Mutating a nanobody against ribosomal protein eL30

A tyrosine stands out from a helix of eL30, a protein of the eukaryotic large ribosomal subunit, offering a binder both an aromatic ring and a hydroxyl. Here eL30 was the target and a nanobody the binder. All structures and binding effects described were predicted computationally, and none was measured in an experiment.

Target sequence: MVATKKTKKSLESINSRLQLVMKSGKYVLGYKQTLKMIRHGKVKLVILANNCPALRKSEVEYYAMLAKTGVHHYSGNNIELGTACGKYYRVCTLAIIDPGDSDIIRNMPEQTGEK

Starting nanobody: QVQLVESGGGLVQPGGSLRLSCAASGSSFDYRINGWYRQAPGKQRELVAHIFNGIVKKYADSVKGRFTISRDNAKNTVYLQMNSLKPEDTAVYYCNEIDYKEVGGIYWYNPADQSWGQGTQVTVSS

Residues are numbered sequentially along each chain, without an antibody numbering scheme. At the start, the binder's CDR1 and CDR2 loops met the target helix carrying that tyrosine, Y62, while CDR3 reached from target M65 to the strand around V71. Each variant was made from the baseline, the best design so far, and compared with it.

H50F, in CDR2, left predicted affinity about the same and was not kept. The histidine had rested against target Y62 and hydrogen-bonded to it, whereas phenylalanine kept only the packing. New contacts from binder N53 to target E61, and from binder I55 to target L55 and S58, may have offset this and other losses.

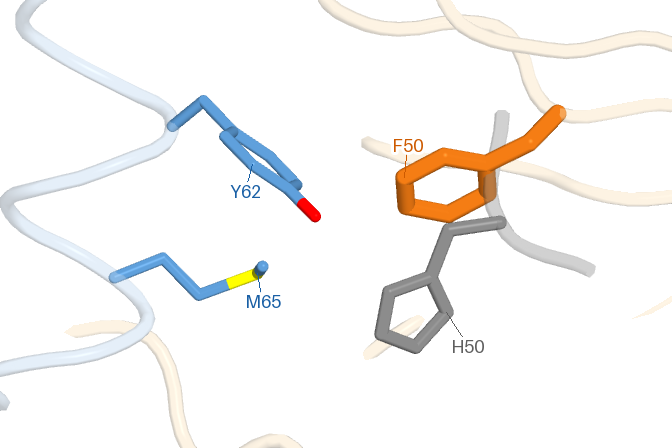
H50F with target Y62 and M65, showing the old side chain in gray, the new one in orange and target residues in blue. Throughout, dashed lines are the polar contacts of just the one model drawn; the discussion ignores those that don't recur across predictions.

V56T, also in CDR2, was predicted to stabilize the complex and became the baseline. Valine had made no consistent target contact. Threonine, similar in size but bearing a hydroxyl, hydrogen-bonded to target S58 and lay against Y62. The pose also shifted: binder K57 left target S58, I55 settled against target L55 and S58, and N53 bonded to target E61. The benefit may have come from this whole rearrangement.

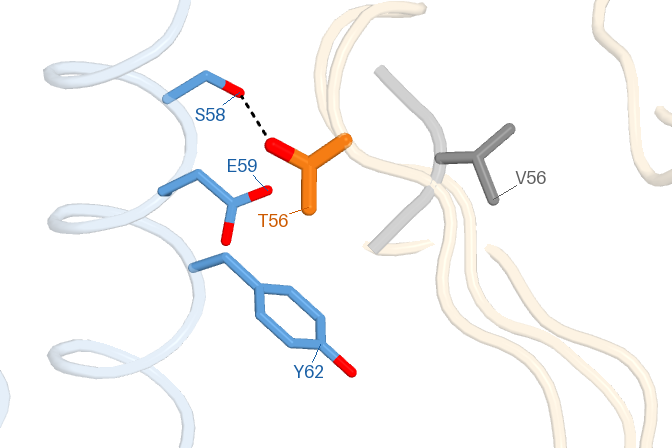
V56T with target S58, E59 and Y62, the old binder superimposed on the new pose.

With G104H in CDR3, predicted affinity was essentially unchanged, so glycine stayed. It had only grazed target M108, P109 and T112. Histidine packed against target N107 and hydrogen-bonded to it, but binder W108 lost touch with target I105, perhaps an even trade.

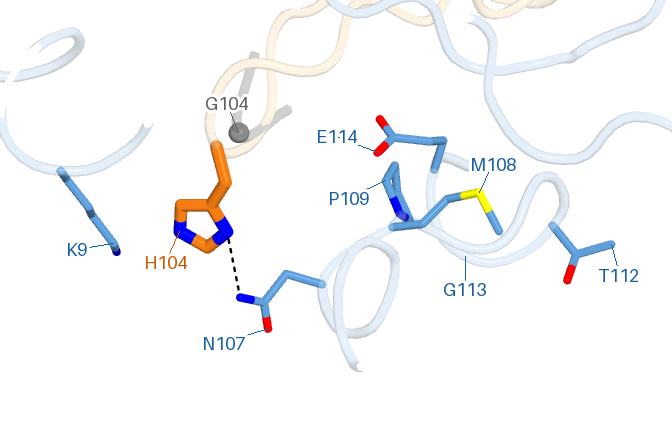
G104H with target N107, M108, P109 and T112 among the residues drawn.

Predicted affinity decreased with K58G in CDR2, and the mutation was dropped. Lysine had formed a salt bridge with target E59, lain along Y62 and Y63, and hydrogen-bonded to Y63. Glycine hardly reached Y62. A long hydrocarbon stem with a positive tip appeared well suited to aromatic rings beside an acid.

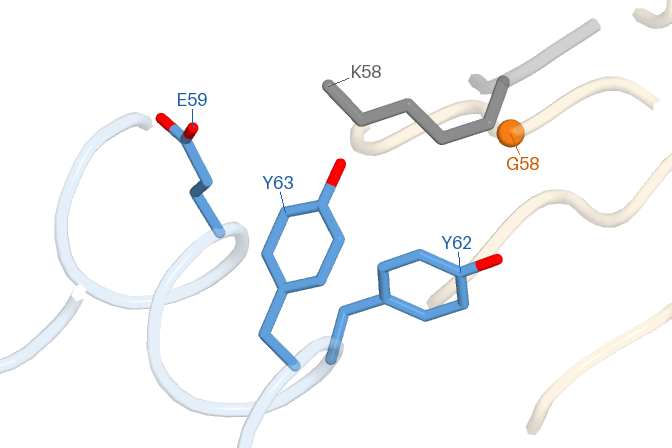
K58G with target E59, Y62 and Y63.

Y107P, in CDR3, was predicted to destabilize the complex severely and was discarded. Tyrosine had leaned on target H73 while its backbone hydrogen-bonded to that of target V71. The variant could not be placed reliably on the target. Proline lacks an amide hydrogen and restricts the backbone, so it probably disrupted pairing with the strand.

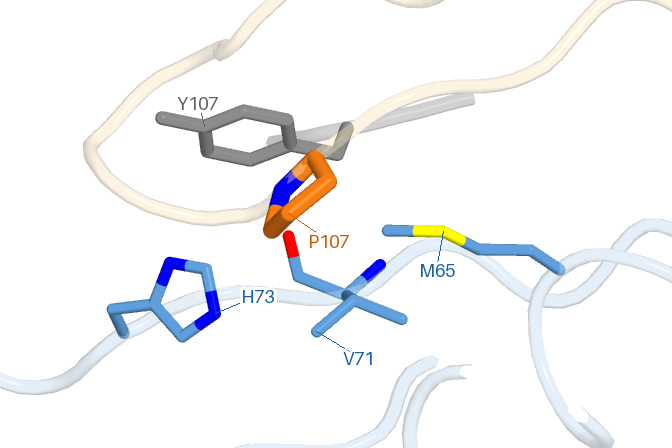
Y107P with target M65, V71 and H73, the variant superimposed on the earlier design's pose.

The CDR2 mutation I55V decreased predicted affinity, so isoleucine remained. It had packed against target L55 and S58, which valine, one carbon smaller, only brushed. The hydrogen bond from binder N53 to target E61 also disappeared. The extra reach seemed to matter here.

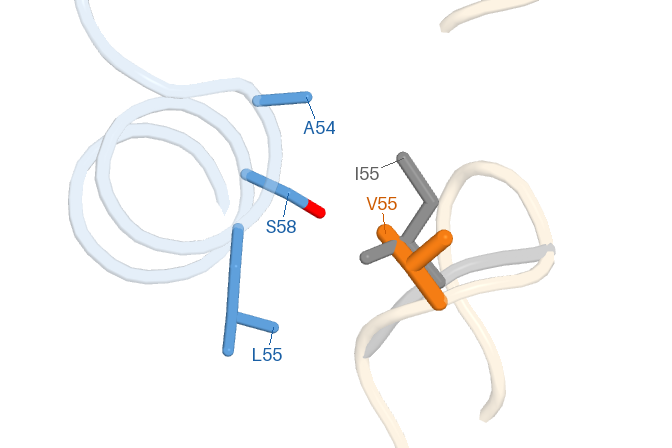
I55V with target A54, L55 and S58.

Y31N, in CDR1, made little difference to predicted affinity and was not adopted. The tyrosine's contact with target H73 gave way to a glancing approach of asparagine to target E61, suggesting that the ring contributed little in this baseline.

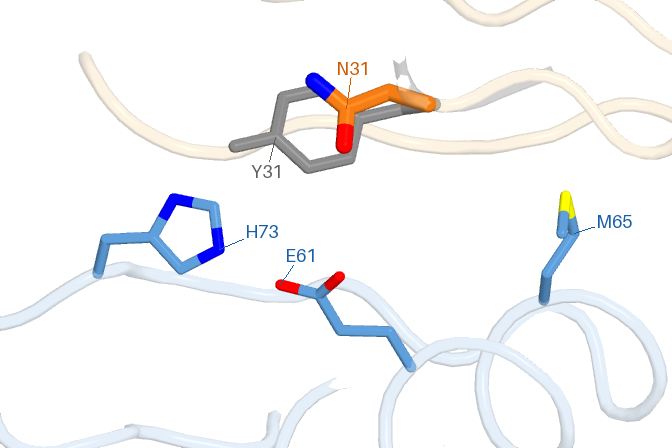
Y31N with target E61, M65 and H73.

Predicted affinity decreased sharply with F52R in CDR2, and the baseline stood. Phenylalanine had spread across target S58, E61, Y62 and M65, along one face of the helix. With arginine, no dependable binding pose emerged. A flexible, charged side chain was presumably a poor substitute for the ring, even with acidic E61 nearby.

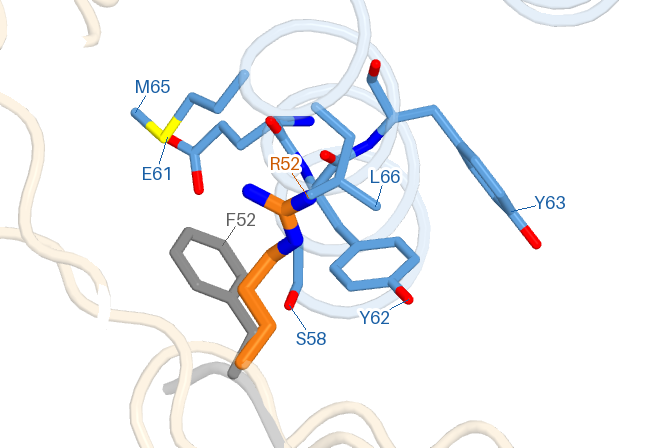
F52R with target S58, E61, Y62, Y63, M65 and L66, the variant overlaid on the earlier design's pose.

F52P, at the same position, was predicted to destabilize the complex greatly and was set aside. Proline touched target Y62 and made a backbone hydrogen bond to S58, but no longer covered E61 or M65. Binder I33 and T56 also came away from target Y62. Together, the two replacements pointed to a need for broad hydrophobic packing.

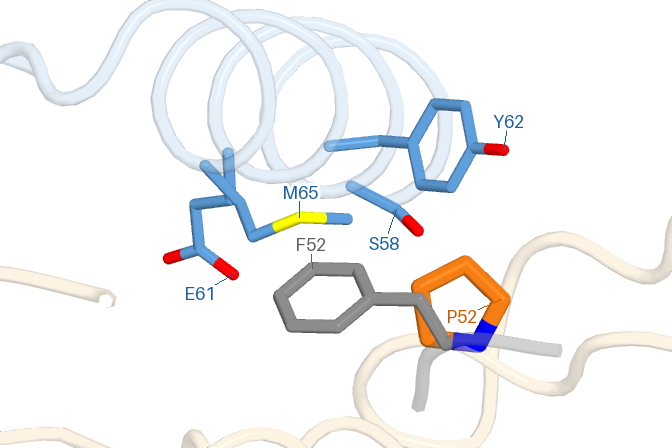
F52P with target S58, E61, Y62 and M65.

Y109E, in CDR3, brought a large decrease in predicted affinity and was rejected. Tyrosine had rested on target M65, and the glutamate variant had no trustworthy pose. One plausible reason is the cost of stripping water from a carboxylate beside a nonpolar methionine.

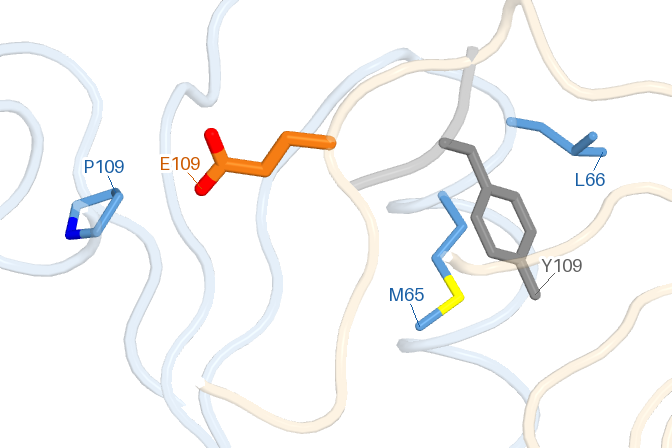
Binder Y109E with target M65, L66 and P109, the variant overlaid on the earlier design's pose.

Predicted affinity held steady with I33L in CDR1, which was not carried forward. Isoleucine had contacted target Y62 and L66, while leucine contacted Y62 and M65. Exchanging one hydrophobic neighbor for another apparently cost little.

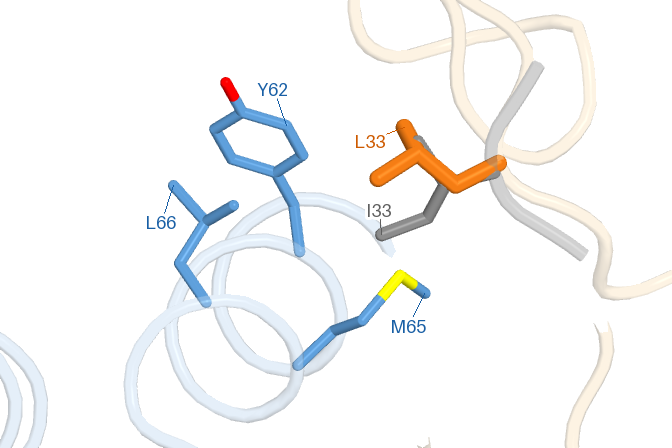
I33L with target Y62, M65 and L66.

Y107Q, in CDR3, was predicted to leave the complex about as stable, and tyrosine was retained. Glutamine preserved the backbone bond to target V71 and replaced ring packing on target H73 with a hydrogen bond. Set beside the proline result, this suggested that the backbone mattered more here than the aromatic ring.

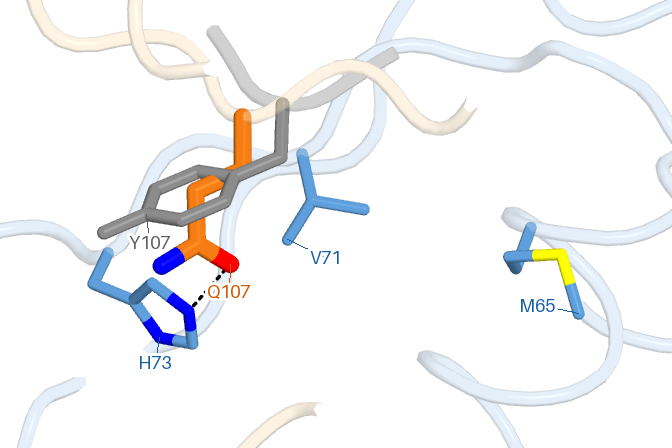
Y107Q with target M65, V71 and H73.

Y100F, in CDR3, increased predicted affinity and joined V56T in the baseline. Tyrosine had lacked a lasting target contact, but phenylalanine packed against target M65. Removing the hydroxyl probably made the ring easier to seat on this nonpolar surface. Binder Y31 also gained packing and a hydrogen bond with target E61, which may have contributed.

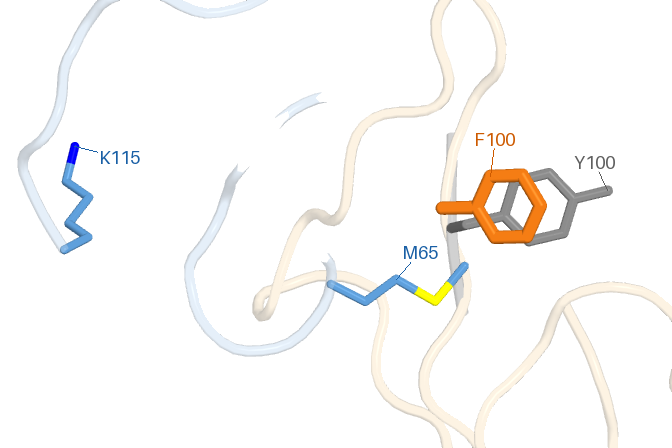
Y100F with target M65 and K115.

With F100M, predicted affinity stayed about level, and the baseline kept phenylalanine. Methionine lay against target M65 as the ring had, implying that a nonpolar side chain could serve here without being aromatic.

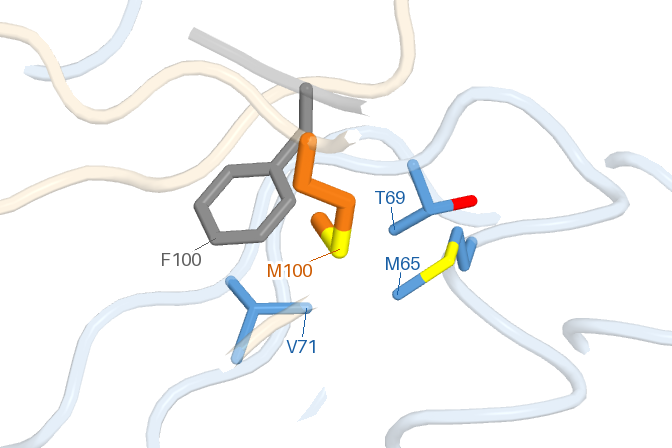
F100M with target M65, T69 and V71.

Y109P, in CDR3, was predicted to stabilize the complex and entered the baseline. Tyrosine had by then been touching target M65, L66 and K68, and proline kept M65 and K68, so the contacts alone did not explain the gain. Proline may have held the loop in a favorable shape while offering, unlike glutamate, a nonpolar surface.

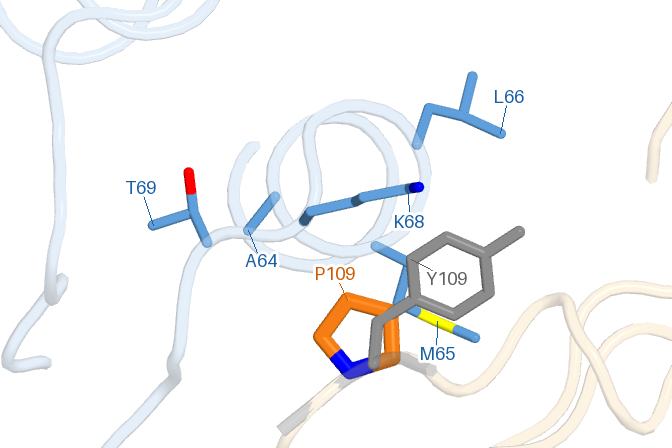
Y109P with target A64, M65, L66, K68 and T69.

The best design overall was V56T/Y100F/Y109P, with a confidently modelled interface and a large increase in predicted affinity over the start.

Final nanobody: QVQLVESGGGLVQPGGSLRLSCAASGSSFDYRINGWYRQAPGKQRELVAHIFNGITKKYADSVKGRFTISRDNAKNTVYLQMNSLKPEDTAVYYCNEIDFKEVGGIYWPNPADQSWGQGTQVTVSS

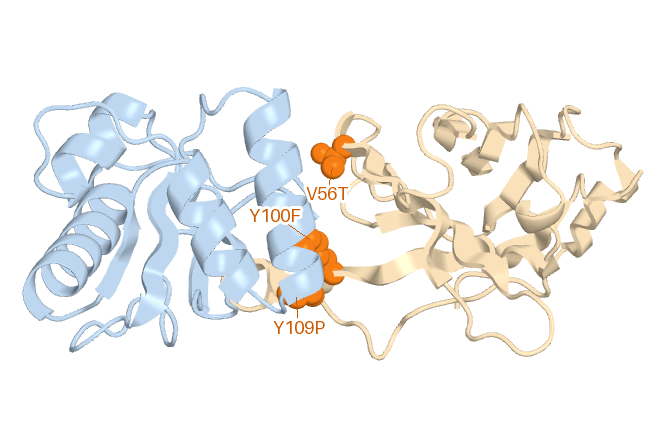
The whole final complex, with the target in pale blue, the binder in pale orange and side chains that differ from the start as orange spheres.

Against the target helix, the predictions favored a CDR2 with a broad hydrophobic ring at position 52, the reach of isoleucine at 55, a small hydroxyl-bearing side chain at 56, and lysine at 58 facing target E59 and Y63. Around target M65 they favored nonpolar CDR3 residues: phenylalanine or methionine at 100, and proline at 109. Along the strand, they favored a backbone at binder position 107 that could pair with target V71, with either tyrosine or glutamine as the side chain.

Binder positions 31, 33, 50 and 104 each tolerated the one replacement tried. The changes to avoid, according to the predictions, were shortening 55 or 58, placing arginine at 52 or glutamate at 109, and putting proline at 52 or 107, where it appeared to cost the binder broad packing or backbone pairing.